# Tuning an antibody against a colicin transporter

The starting design is an antibody Fv set against a mostly helical surface of a colicin transporter from Enterobacteriaceae.

Target: MKLSPKAAIEVCEEATRRGIFISVIEAGYWHNPGFQTDMHHRWDSKTRLEREGNFKKNNELAIENIDEDTSEGYTAFIITIVNI

Starting design: VH: EVKLHQSGAELVNPGASVKISCKAPGYIFTSLNMEWVKQRPGHGLEWIGEIVTTIGLTNYNEKFKDKATFTADTSSNTAYMQLSSLTSDDSAVYYCAKGLMKYWGQGTTVTVSS VL: DIELTQSPSSMYASLGERVTITCKASQDVDDLLNWFQQKPGKSPKTLIYHADKLMDGVPSRFSGSGSGQDYSLIISSLEFEDMGIYYCLQYFADPETFGGGTKLELK

A model of the two together, with the target as the first chain:
């Protein structure tokens, strides 16, 4: 499901509330179904942070990535979570 | 330049407590965590800890767990740090920071009288 | 705790000179390292985050490099306003820790 930048941030906030890791974020463009390359920008969580259980730091990095991608013109995000 | 706004300087007696506020401007709210840092002349910088301001979840440096207490008021975008049982070693400049230490407050000088 | 060792602790440099300041971590911090500048009586100003990303409004003469345990801040052509103390900070492991600082003075 594609998320707006605001909705993507809200997912990161809720994940932090629940102690859940944001694992993957893919950035692309809203309403561009003819372009399979819309989700070419990818952020992955750091495996070493996952081992330490530091979801607060990890999810803050996820938010940082969403903000940077939004400033670069990406309008849609797909988020994958991992329950740890 | 984006700046957090901290409360003003404090001159306090030994054994007292002080509460420092830090207000983030509304337009930088994507970051969830507020972090706190102590700086003493000649002693460098020390991380005190952090609070997830929307839910009040705290994480303290072990060195400061009996010294500092973090709270937050999400309706005003303001975080607080209370320092208890003040001694001369607590005389320092205290900073808040946000966005994984990208945005800093102006600092609050606490002076514990001798 | 992760120890950050900055080199040099202080230096003199001339206007227009290329300046390199290093930060060595006692363990791999996975690029979760910032550089910030502090001038006397002023609050810190972050220049570089995530090892090599330039903060908005910071002049392009500043750059960051490195990975793992070894990181550098580079000023390609020193200007008068670049005088101050430079610090590295790691936020990979709790507690977050700071380097001891590098004082940069005009020659």
């Amino acid at each position: 499901m594609k998320l707006s930048p605001k909705a993507a941030i809200e997912v990161c906030e809720e994940a932090t509330r629940r102690g859940i890791f944001i694992s993957v974020i893919e950035a692309g463009y809203w309403h561009n179904p003819g372009f399979q390359t819309d989700m070419h920008h990818r952020w992955d969580s750091k495996t070493r942070l996952e081992r330490e259980g530091n979801f607060k730091k990890n999810n803050e990095l996820a938010i940082e990535n969403i903000d940077e991608d939004t400033s670069e013109g990406y309008t849609a995000f797909i988020i994958t979570i991992v329950n740890i | 330049e984006v700046k957090l706004h901290q409360s003003g300087a404090e001159l306090v007696n030994p054994g007292a407590s002080v509460k420092i506020s830090c207000k983030a401007p509304g337009y930088i709210f994507t970051s969830l965590n507020m972090e706190w840092v102590k700086q003493r002349p000649g002693h460098g910088l020390e991380w005190i800890g952090e609070i997830v301001t929307t839910i009040g979840l705290t994480n303290y440096n072990e060195k400061f767990k009996d010294k500092a207490t973090f709270t937050a008021d999400t309706s005003s975008n303001t975080a607080y740090m209370q320092l208890s049982s003040l001694t001369s070693d607590d005389s320092a400049v205290y900073y808040c920071a946000k966005g994984l230490m990208k945005y800093w407050g102006q600092g609050t000088t606490v002076t514990v009288s001798s | 705790d992760i120890e950050l060792t900055q080199s040099p602790s202080s230096m003199y440099a001339s206007l227009g000179e290329r300046v390199t300041i290093t930060c060595k971590a006692s363990q791999d911090v996975d690029d979760l390292l910032n550089w910030f500048q502090q001038k006397p009586g002023k609050s810190p100003k972050t220049l570089i985050y995530h090892a090599d990303k330039l903060m908005d409004g910071v002049p392009s003469r500043f750059s960051g490099s490195g990975s793992g345990q070894d990181y550098s801040l580079i000023i390609s052509s020193l200007e008068f306003e670049d005088m101050g103390i430079y610090y590295c900070l790691q936020y990979f492991a709790d507690p977050e820790t700071f380097g001891g600082g590098t004082k940069l003075e005009l020659k």

Residues are numbered sequentially along each chain, without an antibody numbering scheme. All structures and binding outcomes here are computed, and none is measured.

The heavy-chain loops cover the target's Glu13, Arg17 and Glu60, with heavy-chain Leu100 against Glu60 and Leu61. Light-chain Asp28, Asp30, Asp94 and Glu96 form salt bridges to a basic patch made of the target's Lys46, Arg48 and Lys57.

## Trial 1: heavy-chain V52R and I55N, light-chain Y91L

Computed binding goes up with these mutations, and all are kept. Heavy-chain Val52 rested on the target's Thr16 and Lys56, whereas arginine forms a salt bridge with Glu13. Heavy-chain Asn55 largely gives up isoleucine's contact with Arg17, and light-chain Leu91 gains a backbone hydrogen bond to Lys57. The new charge pair plausibly helps, though it is not tested alone.

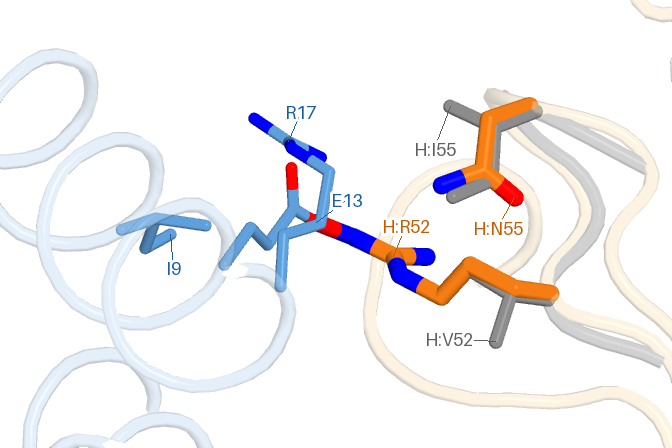
Heavy-chain V52R and I55N near target Ile9, Glu13 and Arg17, with old side chains gray, new ones orange and target residues blue. Only one of the repeated predictions is pictured each time, with dashes for its possible hydrogen bonds; the text goes by what most predictions agree on, which may be fewer bonds.

## Trial 2: heavy-chain L57I, light-chain E96Q

This pair makes a poorer predicted binder than the best design so far and is dropped. Neutral light-chain Gln96 loses the salt bridge to the target's Lys57 and only grazes Arg51. Heavy-chain position 57 has no consistent contact either way. The antibody also sits differently, so the lost bridge may not be the cause.

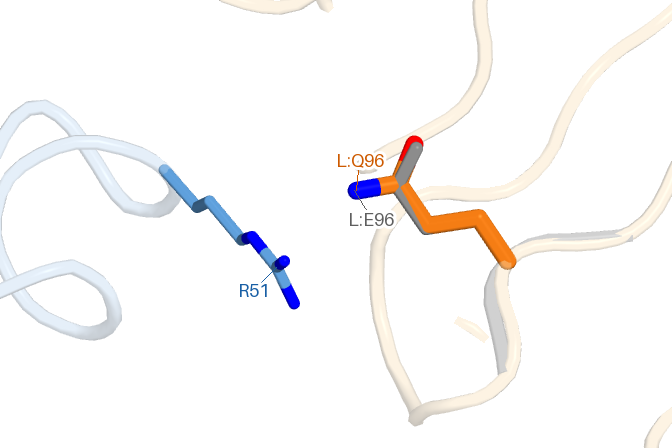
Light-chain E96Q with target Arg51.

## Trial 3: heavy-chain N33Y and R52Y, light-chain Y49L

Computed binding falls sharply, and the variant is discarded. Heavy-chain Asn33 had hydrogen-bonded to the target's Glu60, heavy-chain Arg52 had paired with Glu13, and light-chain Tyr49 had hydrogen-bonded to Glu68. Replacing these partners of acidic residues together may be too costly, but the model finds no reliable placement from which to read new contacts.

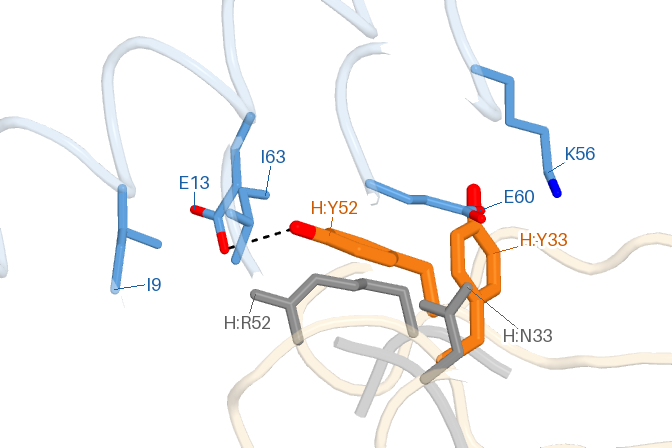
Heavy-chain R52Y and N33Y with target Ile9, Glu13, Lys56, Glu60 and Ile63.

## Trial 4: heavy-chain S31R and E50Y, light-chain H50R

The result is a much poorer predicted binder, so none of these stays. Heavy-chain Ser31 and light-chain His50 had hydrogen-bonded to the target's Asp67 and Glu64, while heavy-chain Glu50 paired with Lys56. Arginines suit those acids in charge but may be too long here, a guess that the uncertain pose cannot confirm.

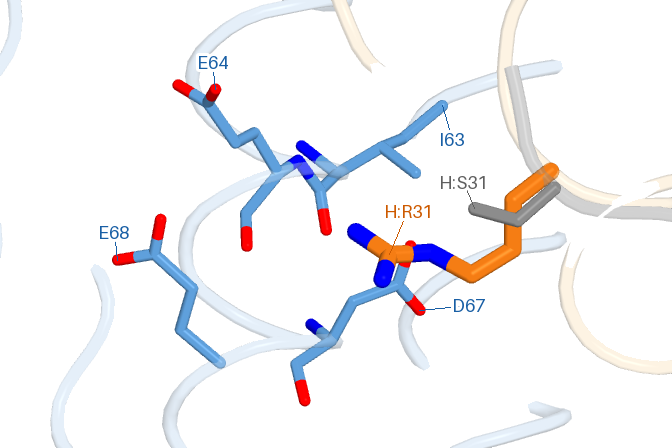
Heavy-chain S31R laid onto the earlier pose, near target Ile63, Glu64, Asp67 and Glu68.

## Trial 5: heavy-chain T54R and L57I

Computed binding is essentially unchanged, and the best design so far stands. Where Thr54 only brushed the target's Glu13, arginine lies against it and forms a salt bridge. Ile57, like the leucine before it, makes no consistent contact. An added charge pair evidently does not guarantee a gain.

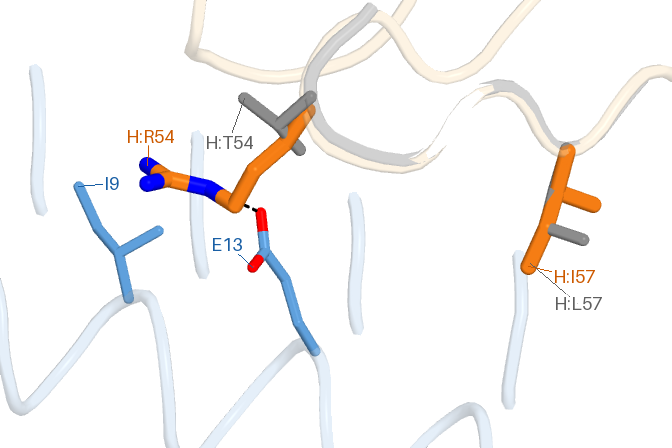
Heavy-chain T54R and L57I with target Ile9 and Glu13.

## Trial 6: heavy-chain S31Y and L32V, plus N59D

This heavy-chain variant is a far poorer predicted binder and is set aside. It alters Ser31, which hydrogen-bonded to the target's Asp67, and shortens Leu32, which nestled against Glu60, Ile63 and Glu64. Asn59 had little contact to lose. A disturbed fit of the first heavy-chain loop is plausible, although no dependable pose emerges.

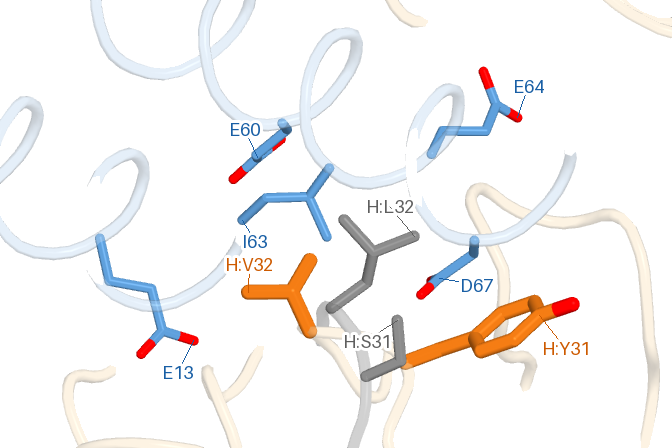
Heavy-chain L32V and S31Y laid onto the earlier pose, near target Glu13, Glu60, Ile63, Glu64 and Asp67.

## Trial 7: heavy-chain S31R and N33D, light-chain F92Y

Computed binding drops steeply, and the mutations are dropped. Heavy-chain Asp33 would put a negative charge where asparagine hydrogen-bonded to the target's Glu60, which suggests repulsion. Heavy-chain Ser31 is again replaced, and light-chain Phe92, which lay against Arg48, Leu49 and Glu52, gains a hydroxyl. The new contacts are too uncertain to assign blame.

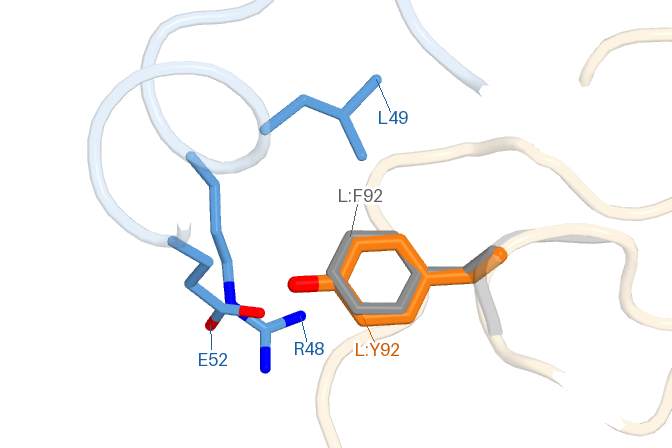
Light-chain F92Y laid onto the earlier pose, near target Arg48, Leu49 and Glu52.

## Trial 8: heavy-chain T54R and N55I, light-chain E96Q

Together these give a better predicted binder, which becomes the best design so far. Heavy-chain Arg54 pairs with the target's Glu13 and also lies against Glu10, while the restored Ile55 again rests on Arg17. Light-chain Gln96 gives up its Lys57 salt bridge. Elsewhere, heavy-chain Arg52 gains a bridge to Glu60.

T54R and E96Q each appeared earlier, alongside L57I, without a gain. That points to Ile55 or to the combination, though neither is proven.

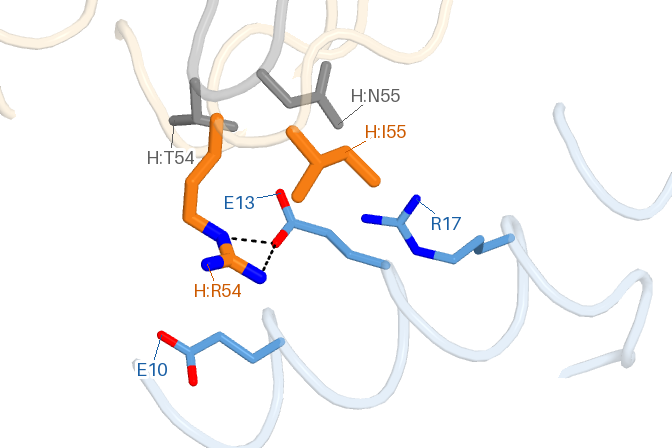
Heavy-chain T54R and N55I with target Glu10, Glu13 and Arg17.

## Trial 9: heavy-chain N33D and L57R, light-chain D28F

Computed binding goes down a long way, and the variant is abandoned. Heavy-chain Asp33 again replaces a hydrogen-bond partner of the target's Glu60 with a like charge. Light-chain Phe28 cannot make aspartate's salt bridge to Arg48, and heavy-chain Arg57 adds positive charge near Arg17. Any of these could hurt, and the model cannot place the antibody with confidence.

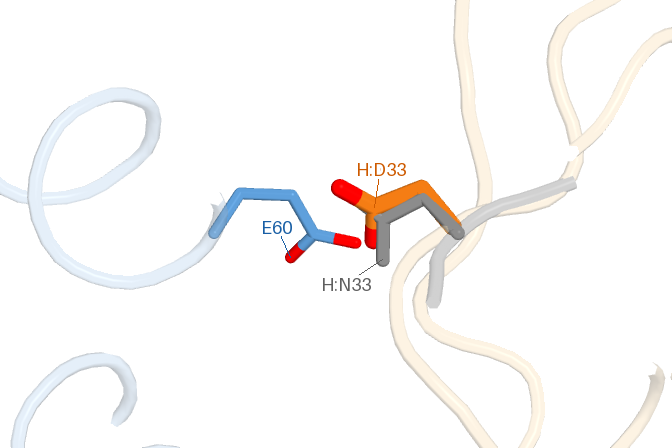
Heavy-chain N33D laid onto the earlier pose, beside target Glu60.

## Trial 10: heavy-chain G99L, light-chain H50S

The pair yields a much poorer predicted binder and is not kept. Light-chain His50 hydrogen-bonded to the target's Glu64, which the shorter serine does not reach. Heavy-chain Gly99 skimmed the same residue, yet leucine finds no steady contact. Its bulk may instead disturb the loop.

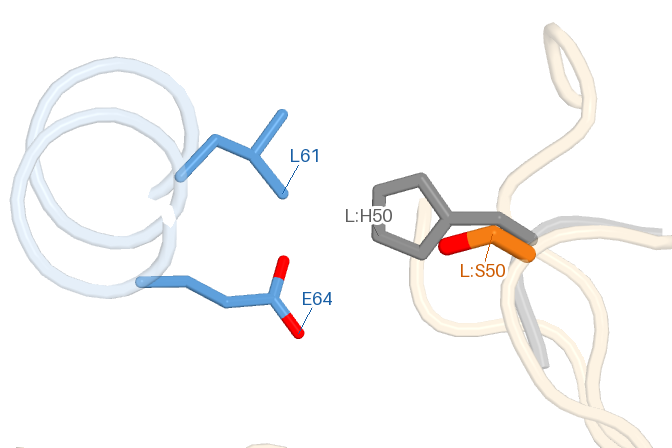
Light-chain H50S with target Leu61 and Glu64.

## Trial 11: heavy-chain R54H, light-chain V29Q

Computed binding goes down, so both are reverted. Heavy-chain His54, shorter and mostly uncharged, only grazes the target's Glu13, losing arginine's salt bridge and its contact with Glu10. Neighboring Ile55 also loses its hold on Arg17. Light-chain position 29 makes no steady contact in either form, making R54H the likelier cause.

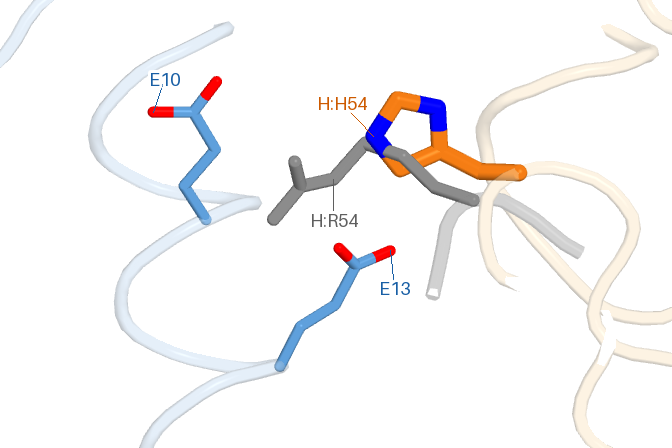
Heavy-chain R54H with target Glu10 and Glu13.

## Trial 12: heavy-chain I55H, light-chain L32D

This is a poorer predicted binder, and neither mutation carries forward. Heavy-chain His55 hydrogen-bonds to the target's Arg17, where isoleucine had packed. Light-chain Asp32 forms a salt bridge with Lys57 but surrenders leucine's contact with Lys46 and Leu61. The new polar bonds apparently do not repay the lost packing.

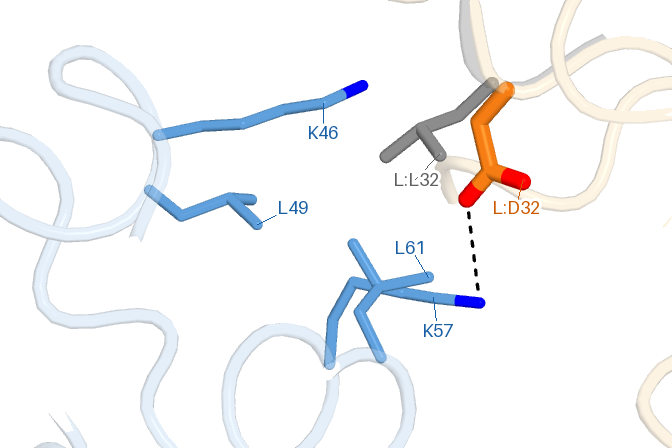
Light-chain L32D with target Lys46, Leu49, Lys57 and Leu61.

## Trial 13: heavy-chain N33L, light-chain F92L

Computed binding goes up, and both leucines join the best design so far. Heavy-chain Leu33 stays against the target's Glu60 without asparagine's hydrogen bonds. Light-chain Leu92 keeps Arg48 and Leu49 but lets go of Glu52 and Asn54.

These local losses do not explain the gain. A shift in fit may contribute, since heavy-chain Ile55 now also meets Glu13 and light-chain Tyr49 regains its hydrogen bond to Glu68.

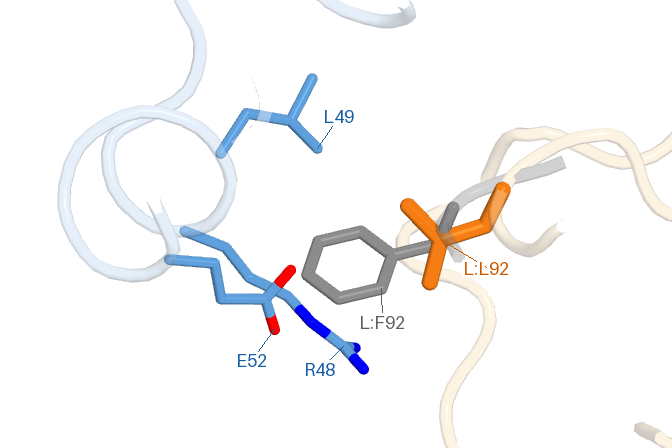
Light-chain F92L with target Arg48, Leu49 and Glu52.

## Trial 14: heavy-chain L100K, light-chain D28Q and L91D

These make a far poorer predicted binder and are discarded. Heavy-chain Leu100 lay across the target's Glu60, Leu61 and Glu64, but lysine keeps only Glu60 and brings its charge close to Lys57. Light-chain Gln28 loses the salt bridge to Arg48. Light-chain Asp91 gains one to Lys57, which seems too little to compensate.

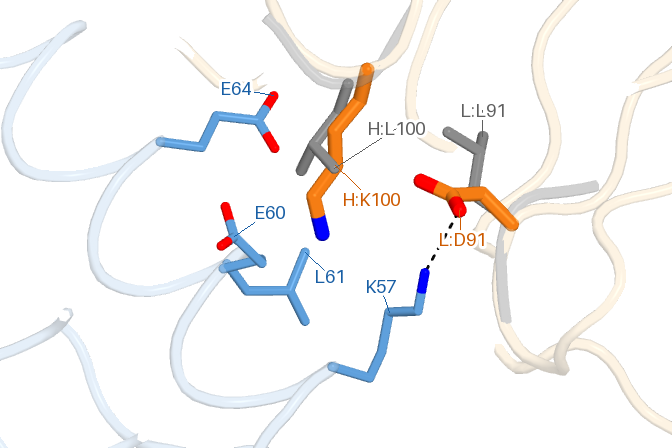
Heavy-chain L100K and light-chain L91D with target Lys57, Glu60, Leu61 and Glu64.

## Trial 15: heavy-chain I55F and G99E, light-chain Y49H

Computed binding declines, and the set is left behind. Heavy-chain Phe55 covers the target's Glu13 and Arg17 as isoleucine did, but light-chain His49 loses tyrosine's contact with Glu68. Heavy-chain Glu99 finds no partner, and adjacent Leu100 leaves Glu60 and Leu61. This hints again that the loop prefers glycine at position 99.

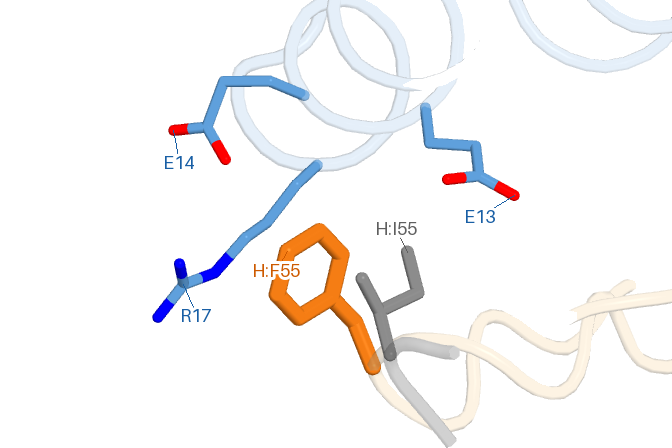
Heavy-chain I55F with target Glu13, Glu14 and Arg17.

## Trial 16: heavy-chain L33G and L57I, light-chain L91M

Computed binding holds about level, so the best design so far is retained. Heavy-chain Gly33 swaps packing on the target's Glu60 for a backbone hydrogen bond, and Ile57 settles against Thr16, Arg17 and Lys56. Meanwhile heavy-chain Arg52 loses its salt bridges, and light-chain Met91 only brushes Lys57. Gains and losses appear to cancel.

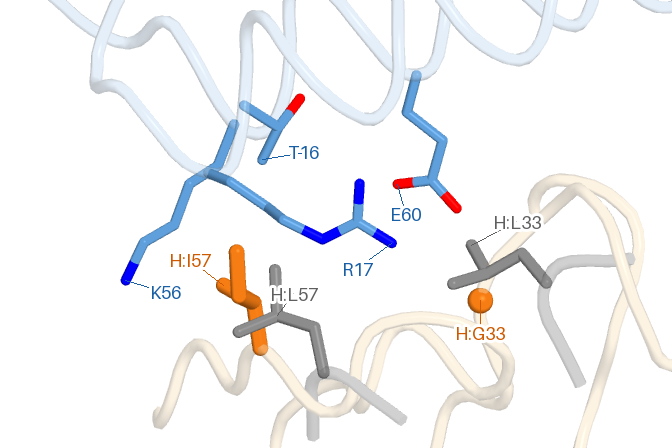
Heavy-chain L57I and L33G with target Thr16, Arg17, Lys56 and Glu60.

## Trial 17: heavy-chain L33I, light-chain L32F

The variant is a much poorer predicted binder and is dropped. Heavy-chain Leu33 had rested on the target's Glu60, and light-chain Leu32 on Lys46 and Leu61. Both replacements stay hydrophobic, so isoleucine's earlier branching or phenylalanine's bulk may be at fault. No trustworthy pose is available to decide.

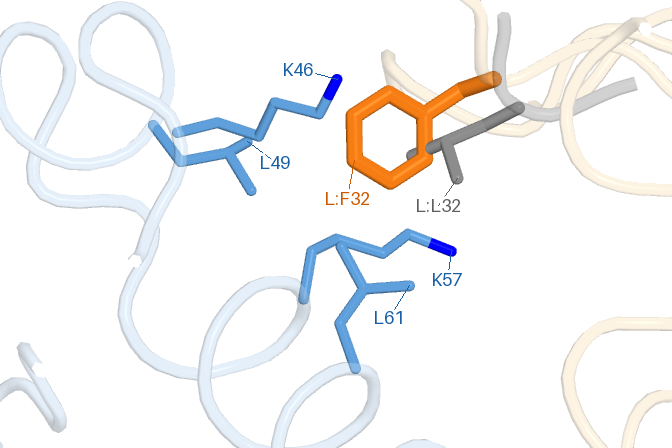
Light-chain L32F with target Lys46, Leu49, Lys57 and Leu61.

## What this target wants from a binder

The best design overall comes from trial 13 and is a far better predicted binder than the start, with a confidently modelled interface. It carries heavy-chain N33L, V52R and T54R, and light-chain Y91L, F92L and E96Q.

Final design: VH: EVKLHQSGAELVNPGASVKISCKAPGYIFTSLLMEWVKQRPGHGLEWIGEIRTRIGLTNYNEKFKDKATFTADTSSNTAYMQLSSLTSDDSAVYYCAKGLMKYWGQGTTVTVSS VL: DIELTQSPSSMYASLGERVTITCKASQDVDDLLNWFQQKPGKSPKTLIYHADKLMDGVPSRFSGSGSGQDYSLIISSLEFEDMGIYYCLQLLADPQTFGGGTKLELK

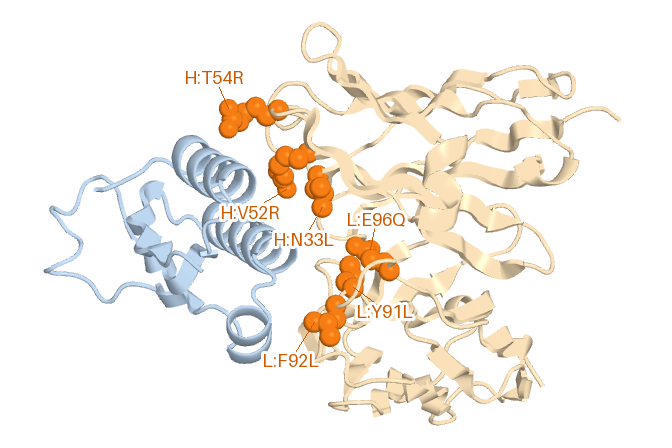
The final complex, with the target pale blue, the binder pale orange and side chains that differ from the start as orange spheres.

The predictions favor long, positive side chains at heavy-chain 52 and 54, facing the target's Glu10, Glu13 and Glu60, with isoleucine at 55 against Arg17. The target's Glu64 is met by heavy-chain Lys102 and light-chain His50, and Glu68 by light-chain Tyr49. On the basic patch, light-chain Asp28 pairs with Arg48 and Asp30 contacts Lys46, while a salt bridge to Lys57 appears dispensable.

Between these polar contacts, the predictions favor leucine. Heavy-chain 33 and 100 lie against Glu60, heavy-chain 100 and light-chain 32 cover Leu61, and light-chain 92 covers Arg48 and Leu49.

They argue against an acid facing Glu60, charges in place of the leucines on Leu61, and larger residues at heavy-chain 31 or 99. Because every trial combines mutations, these preferences are inferences from patterns across variants.